Scientist: The target is a DUF6911 family protein from Burkholderiaceae, possibly just one domain of it: MNMILGGYVLNAEASRTQLHPVVNPDELKLKEYVEIFSSAEGVLAMKVDPEPDFGCVNLTMYSESGCYLLMMSDVIEDGSTNVRTLVDKDKEGGFVTFFGEPFPRRATTTNLNLIFNVFNEFLRGGAVSIDVMP

The starting nanobody, numbered sequentially along the chain, is: QVQLQESGGGLVQAGGSLRLSCAASGSGVRILLMGWYRQAPGKEREQVAGILNNSITSYADSVKGRFTISRDNDTVYLQMNSLKPEDTAVYYCAALAVDFGEDFGLTRYWGQGTQVTVSS

Predicted structure:
Amino acid sequence: MNMILGGYVLNAEASRTQLHPVVNPDELKLKEYVEIFSSAEGVLAMKVDPEPDFGCVNLTMYSESGCYLLMMSDVIEDGSTNVRTLVDKDKEGGFVTFFGEPFPRRATTTNLNLIFNVFNEFLRGGAVSIDVMP
Amino acid sequence: QVQLQESGGGLVQAGGSLRLSCAASGSGVRILLMGWYRQAPGKEREQVAGILNNSITSYADSVKGRFTISRDNDTVYLQMNSLKPEDTAVYYCAALAVDFGEDFGLTRYWGQGTQVTVSS
């Protein structure tokens, strides 16, 4: 079972530059990819290959203007896909604009170290704690 | 493709209550964010409430404390209490879907709208 790290960076003309896919990255490579999004907009994703029958299958981060939305995709027992997100309990309620859409502010973060830690937990264990992503 | 079907609108006296519902149907996508917008005559459409997954909610200041959004899978509800004439509008269900089989695109879908009229 492999962990595939990839994604894309958005260019000035809204076109995409694909990140080179990395199979089973080490921690240094993961940090390198996460740090791209300290100044870039786009998507960073890690997926389980082959996709498991049940459990966590994909961790996806969206990045825009120093703000991040992190989503974990799970396959549940009825075959449907569930999505969990980070919850930042310290943030105020309300909305932020994110990729032209109003998102609940508490589902976003500006903490790129937290993003790295969650990706690293997923890389190491194939899952992320419900305490981190309820 | 996602299809949104709203219900529950109507005419109600000020101080009354209504409950809107919106069921989403479709295949191949995961609905991440559901919400309600409204548009009064001569005004721009505004967001009223949103719910991410089944738990993370947000409200416009004008409805906070009076309206409650909730969600059960791909059906979203808006409980509207203590209604005021200013709440009169067409209410639109909206959904933001993620397609994990594609390049992680986000697509917004709209319902047809349901009229809410609050008489004084």
């Amino acid at each position: 079972m492999n962990m595939i790290l990839g994604g894309y960076v958005l260019n000035a003309e809204a076109s995409r530059t694909q990140l080179h896919p990395v199979v089973n990255p080490d921690e240094l490579k993961l940090k390198e990819y996460v740090e791209i999004f300290s100044s870039a907009e786009g998507v960073l994703a890690m997926k389980v290959d082959p996709e498991p029958d049940f459990g966590c299958v994909n961790l996806t981060m969206y990045s825009e203007s120093g703000c991040y939305l992190l989503m974990m995709s799970d396959v549940i027992e009825d075959g449907s896909t569930n999505v969990r997100t980070l919850v930042d309990k310290d943030k105020e309620g309300g909305f932020v604009t994110f990729f032209g859409e109003p998102f609940p502010r508490r589902a976003t973060t500006t903490n790129l170290n937290l993003i790295f830690n969650v990706f690293n937990e997923f890389l190491r264990g194939g899952a992320v704690s419900i305490d981190v992503m309820p | 493709q996602v299809q949104l079907q709203e219900s529950g609108g109507g005419l109600v006296q000020a101080g009354g209550s209504l409950r809107l519902s919106c069921a989403a149907s479709g295949s191949g996508v995961r609905i991440l964010l559901m919400g309600w917008y409204r548009q009064a005559p001569g005004k721009e459409r505004e967001q009223v409430a949103g719910i991410l997954n089944n738990s993370i909610t947000s409200y416009a200041d004008s409805v906070k404390g009076r309206f409650t959004i909730s969600r059960d899978n791909d059906t979203v509800y808006l409980q509207m209490n203590s209604l005021k004439p200013e709440d009169t509008a067409v209410y639109y269900c909206a959904a933001l879907a993620v397609d994990f089989g594609e390049d992680f695109g986000l697509t917004r879908y709209w319902g047809q709208g349901t009229q809410v009229t609050v008489s004084s």

Colleague: Every structure and outcome here comes from a prediction model, and none is a binding measurement.

Scientist: Is the variant with R30L, L33Y and Y59L something I'd regret ordering, binding-wise?

Colleague: Probably; predicted binding gets much worse. In CDR1, Arg30 lies against the target's Thr81 and hydrogen-bonds to its backbone, while Leu33 rests on the target's Pro104. Tyr59, in CDR2, only grazes the target's Phe95. With all three changed, the model finds no reliable way to dock the nanobody. Leucine can't make arginine's hydrogen bond, and tyrosine may be too bulky beside the proline, but the blame can't be assigned to any one mutation.

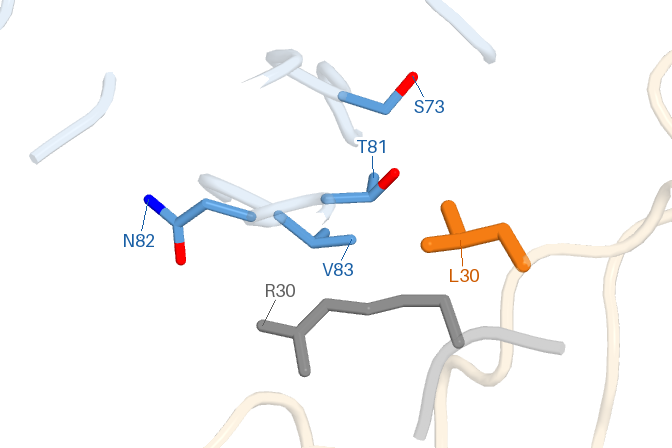
R30L near the target's Ser73, Thr81, Asn82 and Val83, with the old side chain gray, the new one orange and target residues blue. Here and below, any dashes link polar atoms that lie close in one sampled model; the text follows the consensus of the predictions, so the two can differ.

Scientist: Consider R108I. Does it raise, lower, or preserve binding to the target?

Colleague: Lowers it, according to the prediction. Arg108, in CDR3, lies along the target's Glu101 and forms a salt bridge with it. Isoleucine still touches the glutamate but has no charge to offer it. That suggests the charge pairing matters here, and that contact alone can't replace it.

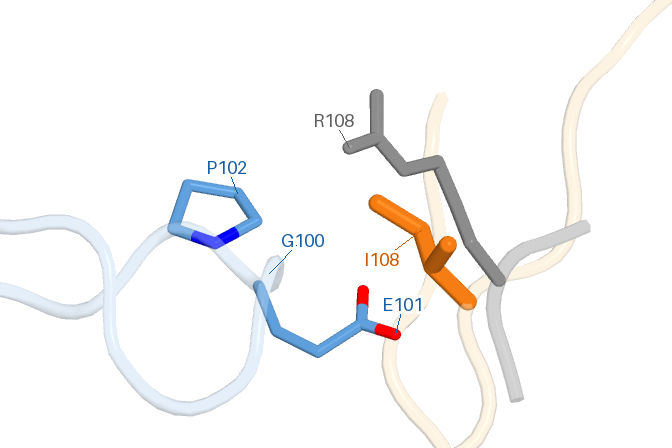
R108I beside the target's Gly100, Glu101 and Pro102.

Scientist: Would Y59R help or hurt the interaction with the target?

Colleague: Neither, really; predicted binding is about the same. Arginine brushes the target's Phe95 as lightly as tyrosine does. Elsewhere, the nanobody's Tyr37 picks up the target's Pro102, and its Leu32 lets go of the target's Val83. Position 59 seems too peripheral for the added charge to matter.

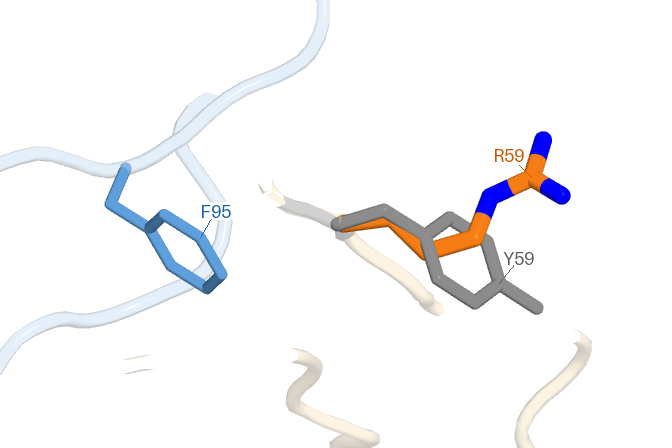
Y59R next to the target's Phe95.

Scientist: Would I regret ordering Y59V?

Colleague: Not really; binding is predicted to be essentially unchanged. The much smaller valine keeps the same glancing contact with the target's Phe95, so the aromatic ring appears dispensable. Over in CDR3, the backbone of Asp103 gains a hydrogen bond to the target's Tyr8, with no evident benefit.

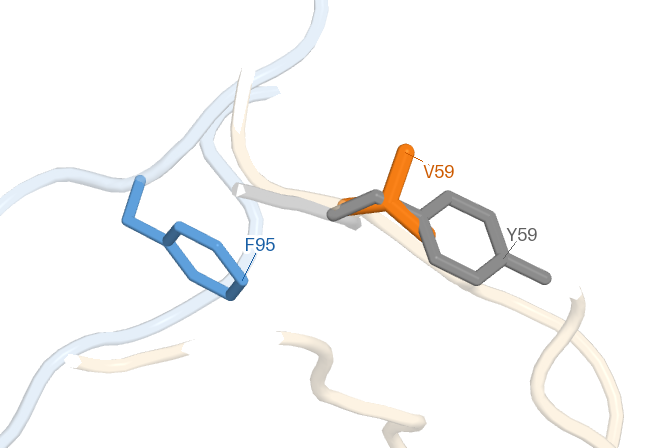
Y59V next to the target's Phe95.

Scientist: Consider Y59F. Does binding rise, fall or hold?

Colleague: It holds, in the model. Phenylalanine drops only the hydroxyl and still just skims the target's Phe95. Charged, small aliphatic and aromatic replacements all fare alike, as you'd expect at the edge of an interface. None improves on Tyr59, so it stays.

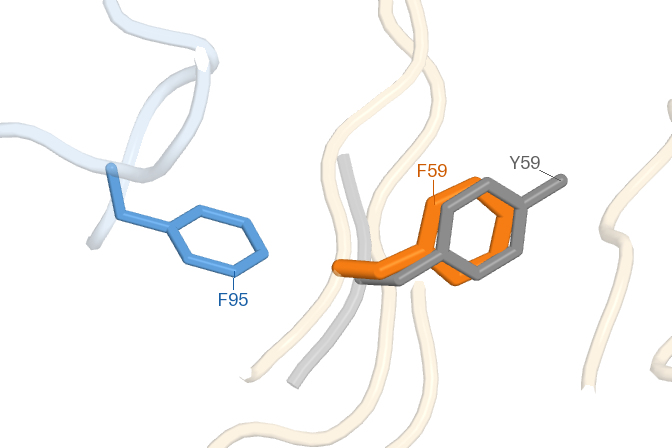
Y59F next to the target's Phe95.

Scientist: Would L52N, I56L and F104S together help or hurt?

Colleague: Hurt, and badly, the prediction says. In CDR2, Leu52 sits against the target's Thr85 and Pro104, and Ile56 against its Val87, Pro104 and Ala107. In CDR3, Phe104 covers the target's Val43, Ala45, Thr60 and Tyr62, with a backbone hydrogen bond to that tyrosine. The variant has no dependable bound structure. Asparagine and serine put smaller polar groups on two largely nonpolar patches, which is a plausible cause, though leucine's different branching at 56 could also contribute.

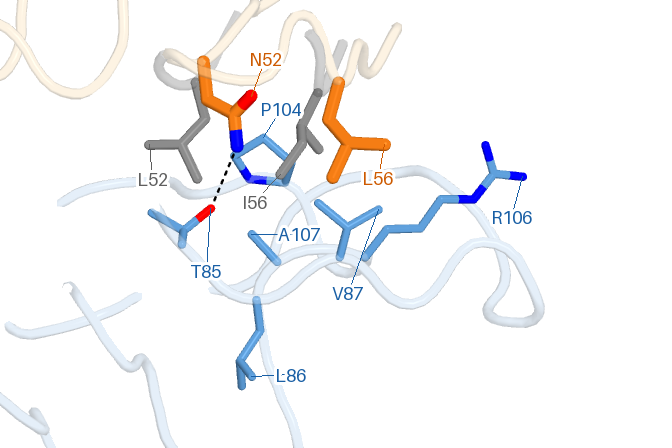
I56L and L52N near the target's Thr85, Leu86, Val87, Pro104, Arg106 and Ala107.

Scientist: Is N53G a mutation I'd regret ordering?

Colleague: Not really; expected binding stays about level. Asn53, in CDR2, hydrogen-bonds to the backbone of the target's Val83, whereas glycine hardly reaches that residue, and the nanobody shifts. Its Leu52 now meets the target's Val83, its Phe104 meets Gly6, and its Phe100 backbone bonds to Lys47. In exchange, its Leu32 leaves the target's Phe103, its Ile56 leaves Ala107, and its Asp103 loses a backbone bond to Arg16. The gains and losses may simply cancel.

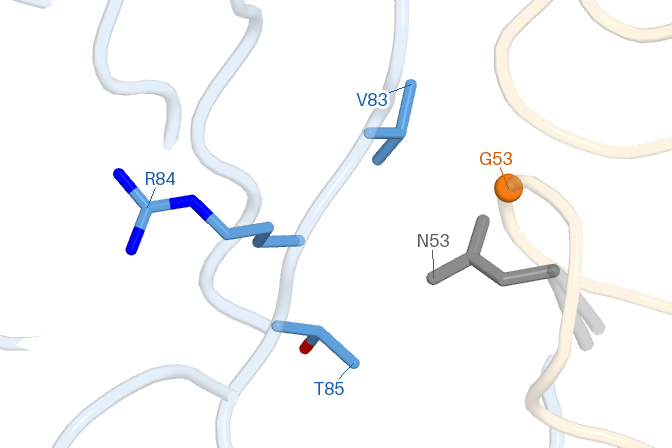
N53G beside the target's Val83, Arg84 and Thr85.

Scientist: Consider L52Q on its own. Does it raise, lower, or preserve binding?

Colleague: Lowers predicted binding sharply. Leu52 fits against the target's Thr85 and Pro104, and with glutamine there the model can't settle on a complex. Glutamine is similar in size, so the likely trouble is polarity: burying an amide costs hydrogen bonds to water that a proline ring can't repay. It also makes L52N a reasonable suspect in the earlier triple, without proving it.

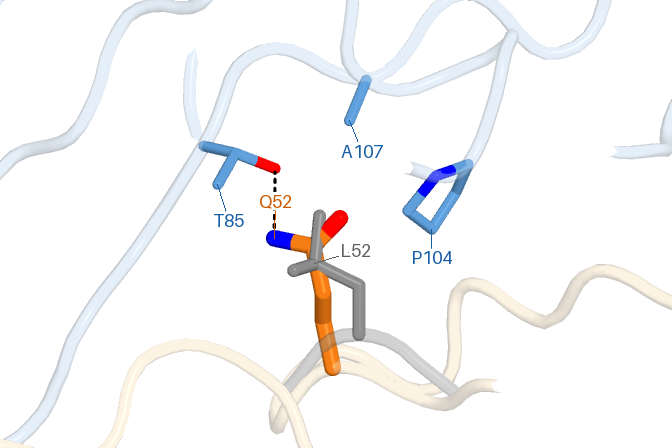
L52Q among the target's Thr85, Pro104 and Ala107.

Scientist: Would L32M help or hurt the interaction?

Colleague: Neither, really, as far as the model can tell. Leu32, in CDR1, nestles among the target's Met71, Val83 and Phe103. Methionine keeps only Met71, and the nanobody's Asn53 loses its bond to the backbone of the target's Val83. The contacts don't explain why those losses cost so little, though the side chain does remain hydrophobic. Leucine stays.

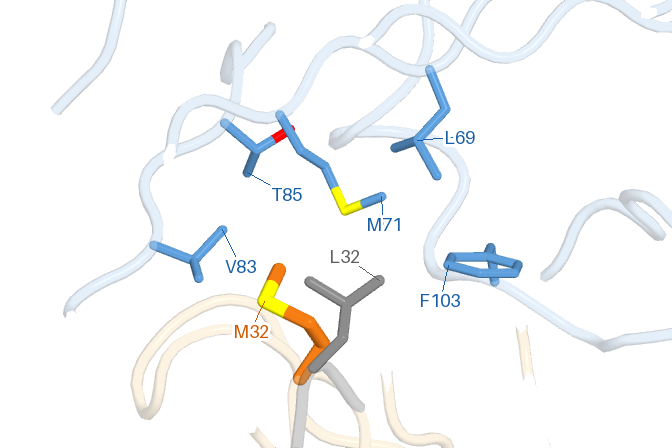
L32M near the target's Leu69, Met71, Val83, Thr85 and Phe103.

Scientist: Would I regret ordering G50Y, D103E and F104S together?

Colleague: Probably; computed binding gets far worse. Gly50, in CDR2, is just within reach of the target's Phe95. Asp103, in CDR3, holds the target's Arg16 through a salt bridge and a backbone hydrogen bond, and neighboring Phe104 fills the patch around the target's Val43 and Tyr62. No convincing complex emerges after the changes. Tyrosine may not fit where glycine does, glutamate may misplace the charge, and serine gives up the ring. F104S appears in two variants that collapse, but never alone.

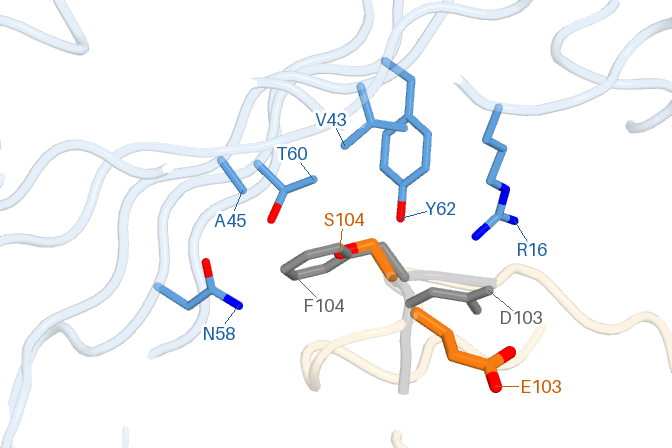
F104S and D103E near the target's Arg16, Val43, Ala45, Asn58, Thr60 and Tyr62.

Scientist: Consider I56V, G101R and G105D. Do they raise, lower, or preserve binding?

Colleague: They raise it, in the prediction. Neither CDR3 glycine has a consistent contact with the target. Now Arg101 forms a salt bridge with the target's Glu51, and Asp105 forms one with its Arg16. Val56 keeps isoleucine's contacts with the target's Val87, Pro104 and Ala107 and adds Arg106, while the nanobody's Ser58 loses a hydrogen bond to the backbone of the target's Gly94. Complementary charges are an appealing explanation, but no mutation is tested separately. All three go into the parent sequence.

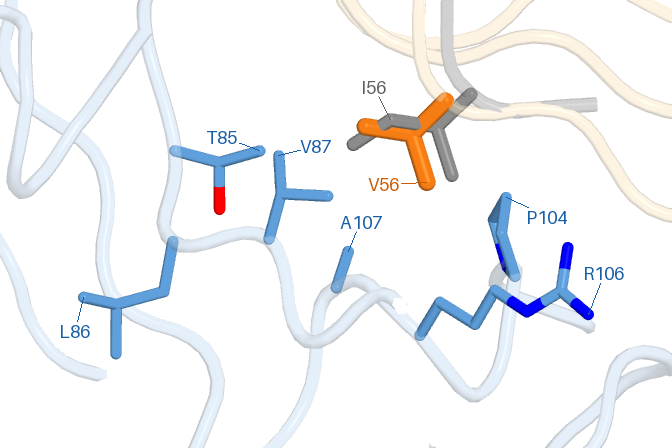
I56V near the target's Thr85, Leu86, Val87, Pro104, Arg106 and Ala107.

Scientist: Would V29D help or hurt?

Colleague: Help, by the model's estimate. Val29, in CDR1, makes no lasting contact, while aspartate lightly touches the target's Gly79, Ser80 and Thr81, a polar stretch that plausibly suits it better. CDR2 adjusts too: Asn54 gains hydrogen bonds to the target's Thr85 and the backbone of its Pro134. Meanwhile the nanobody's Leu52 leaves the target's Thr85, its Val56 leaves Ala107, and its Asn53 loses the bond to the Val83 backbone. So the benefit may be partly indirect. Asp29 joins the parent sequence.

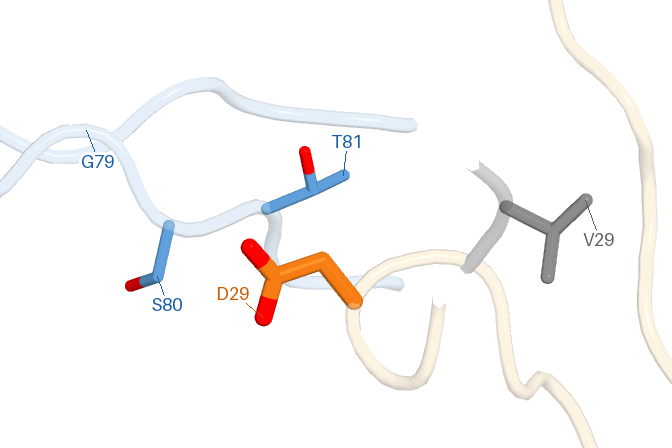
V29D beside the target's Gly79, Ser80 and Thr81, with the old binder laid onto the new pose.

Scientist: Is N53K something I'd regret ordering?

Colleague: No, it greatly improves predicted binding. In this parent sequence, Asn53 merely leans on the target's Val83. Lysine keeps that contact and also hydrogen-bonds to the backbone of the target's Thr81, probably because its long chain can lie across the valine and still deliver an amine beyond it. The nanobody's Leu52 gains the target's Phe103, and its Phe100 gains Tyr62. The gain comes even though its Val56 leaves the target's Val87 and its framework Lys64 approaches the like-charged Arg106. Lys53 is carried forward.

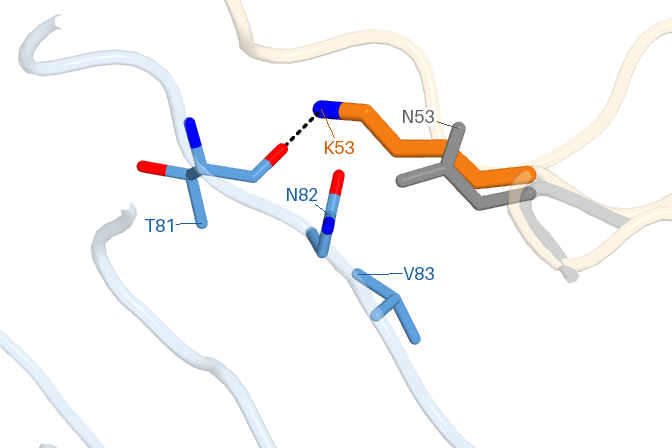
N53K beside the target's Thr81, Asn82 and Val83.

Scientist: Consider F100S. Does it raise, lower, or preserve binding?

Colleague: Lowers it a great deal, in the model. Phe100, in CDR3, now lies against the target's Thr60, Tyr62 and Met71, and serine keeps no stable contact at all. The nanobody's Asp29, which in the parent sequence has settled onto the target's Thr81 with side-chain and backbone hydrogen bonds, loses that hold as well. Its Val56 regains the target's Val87, which doesn't make up for it. I infer that the ring both covers a nonpolar surface and steadies the wider interface.

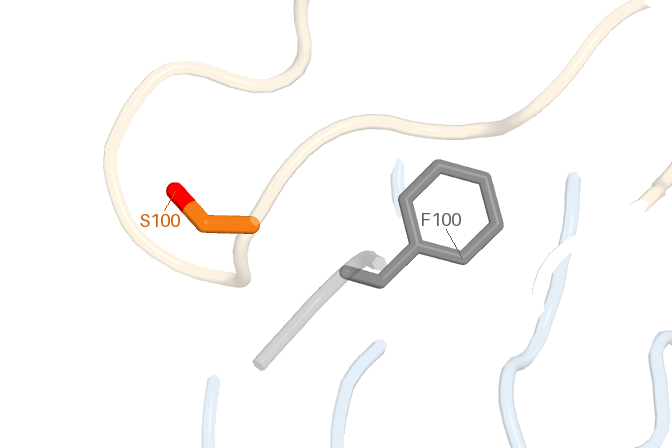
F100S, with the old binder laid onto the new pose and no target residue close enough to draw.

Scientist: Would L52N, S58R and L96K together help or hurt?

Colleague: Hurt; the predicted loss is large. Leu52 contacts the target's Phe103 and Pro104, Ser58 in CDR2 tucks against its Gly94, Phe95 and Pro104, and Leu96 in CDR3 touches its Glu101 and Phe103. The variant can't be placed on the target with any certainty. Lysine might seem a match for the glutamate, but these mutations bring an amide and two long charged chains onto a mostly nonpolar surface. That fits the L52Q result, although the individual effects are unresolved.

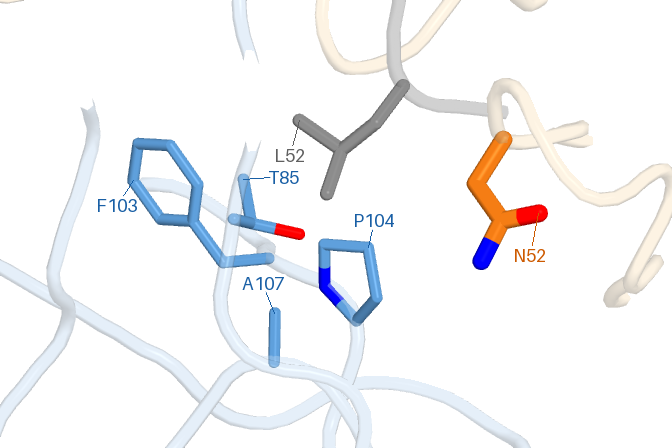
L52N near the target's Thr85, Phe103, Pro104 and Ala107.

Scientist: Which design comes out best overall?

Colleague: The one carrying V29D, N53K, I56V, G101R and G105D, which has a confidently modelled interface and is predicted to bind far better than the start: QVQLQESGGGLVQAGGSLRLSCAASGSGDRILLMGWYRQAPGKEREQVAGILKNSVTSYADSVKGRFTISRDNDTVYLQMNSLKPEDTAVYYCAALAVDFREDFDLTRYWGQGTQVTVSS

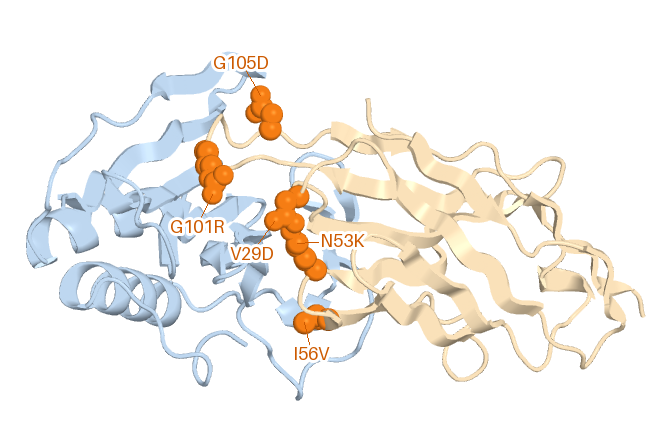
The whole final complex, with the target pale blue, the binder pale orange and the side chains that differ from the start as orange spheres.

Scientist: So what does this target want from a binder?

Colleague: The predictions favor a hydrophobic core with well-matched polar partners around it. The nanobody's Leu32, Leu33, Leu52, Val56 and Leu96 gather around the target's Phe103 and Pro104, while its Phe100 and Phe104 cover the surface around the target's Thr60 and Tyr62. Single mutations support leucine at 52 and a large nonpolar ring at 100; the case for Phe104 rests on contacts and combined mutations.

Around that core, they favor aspartate at 29 and lysine at 53, both bonding to the target's Thr81, and arginine at 108 opposite its Glu101. Arginine at 101 and aspartate at 105 complement the target's Glu51 and Arg16, though their benefit is only seen together with I56V. Position 59 tolerates varied side chains, and 32 accepts methionine. What the predictions warn against is putting polar residues at 52 or 100, or removing the positive charge at 108.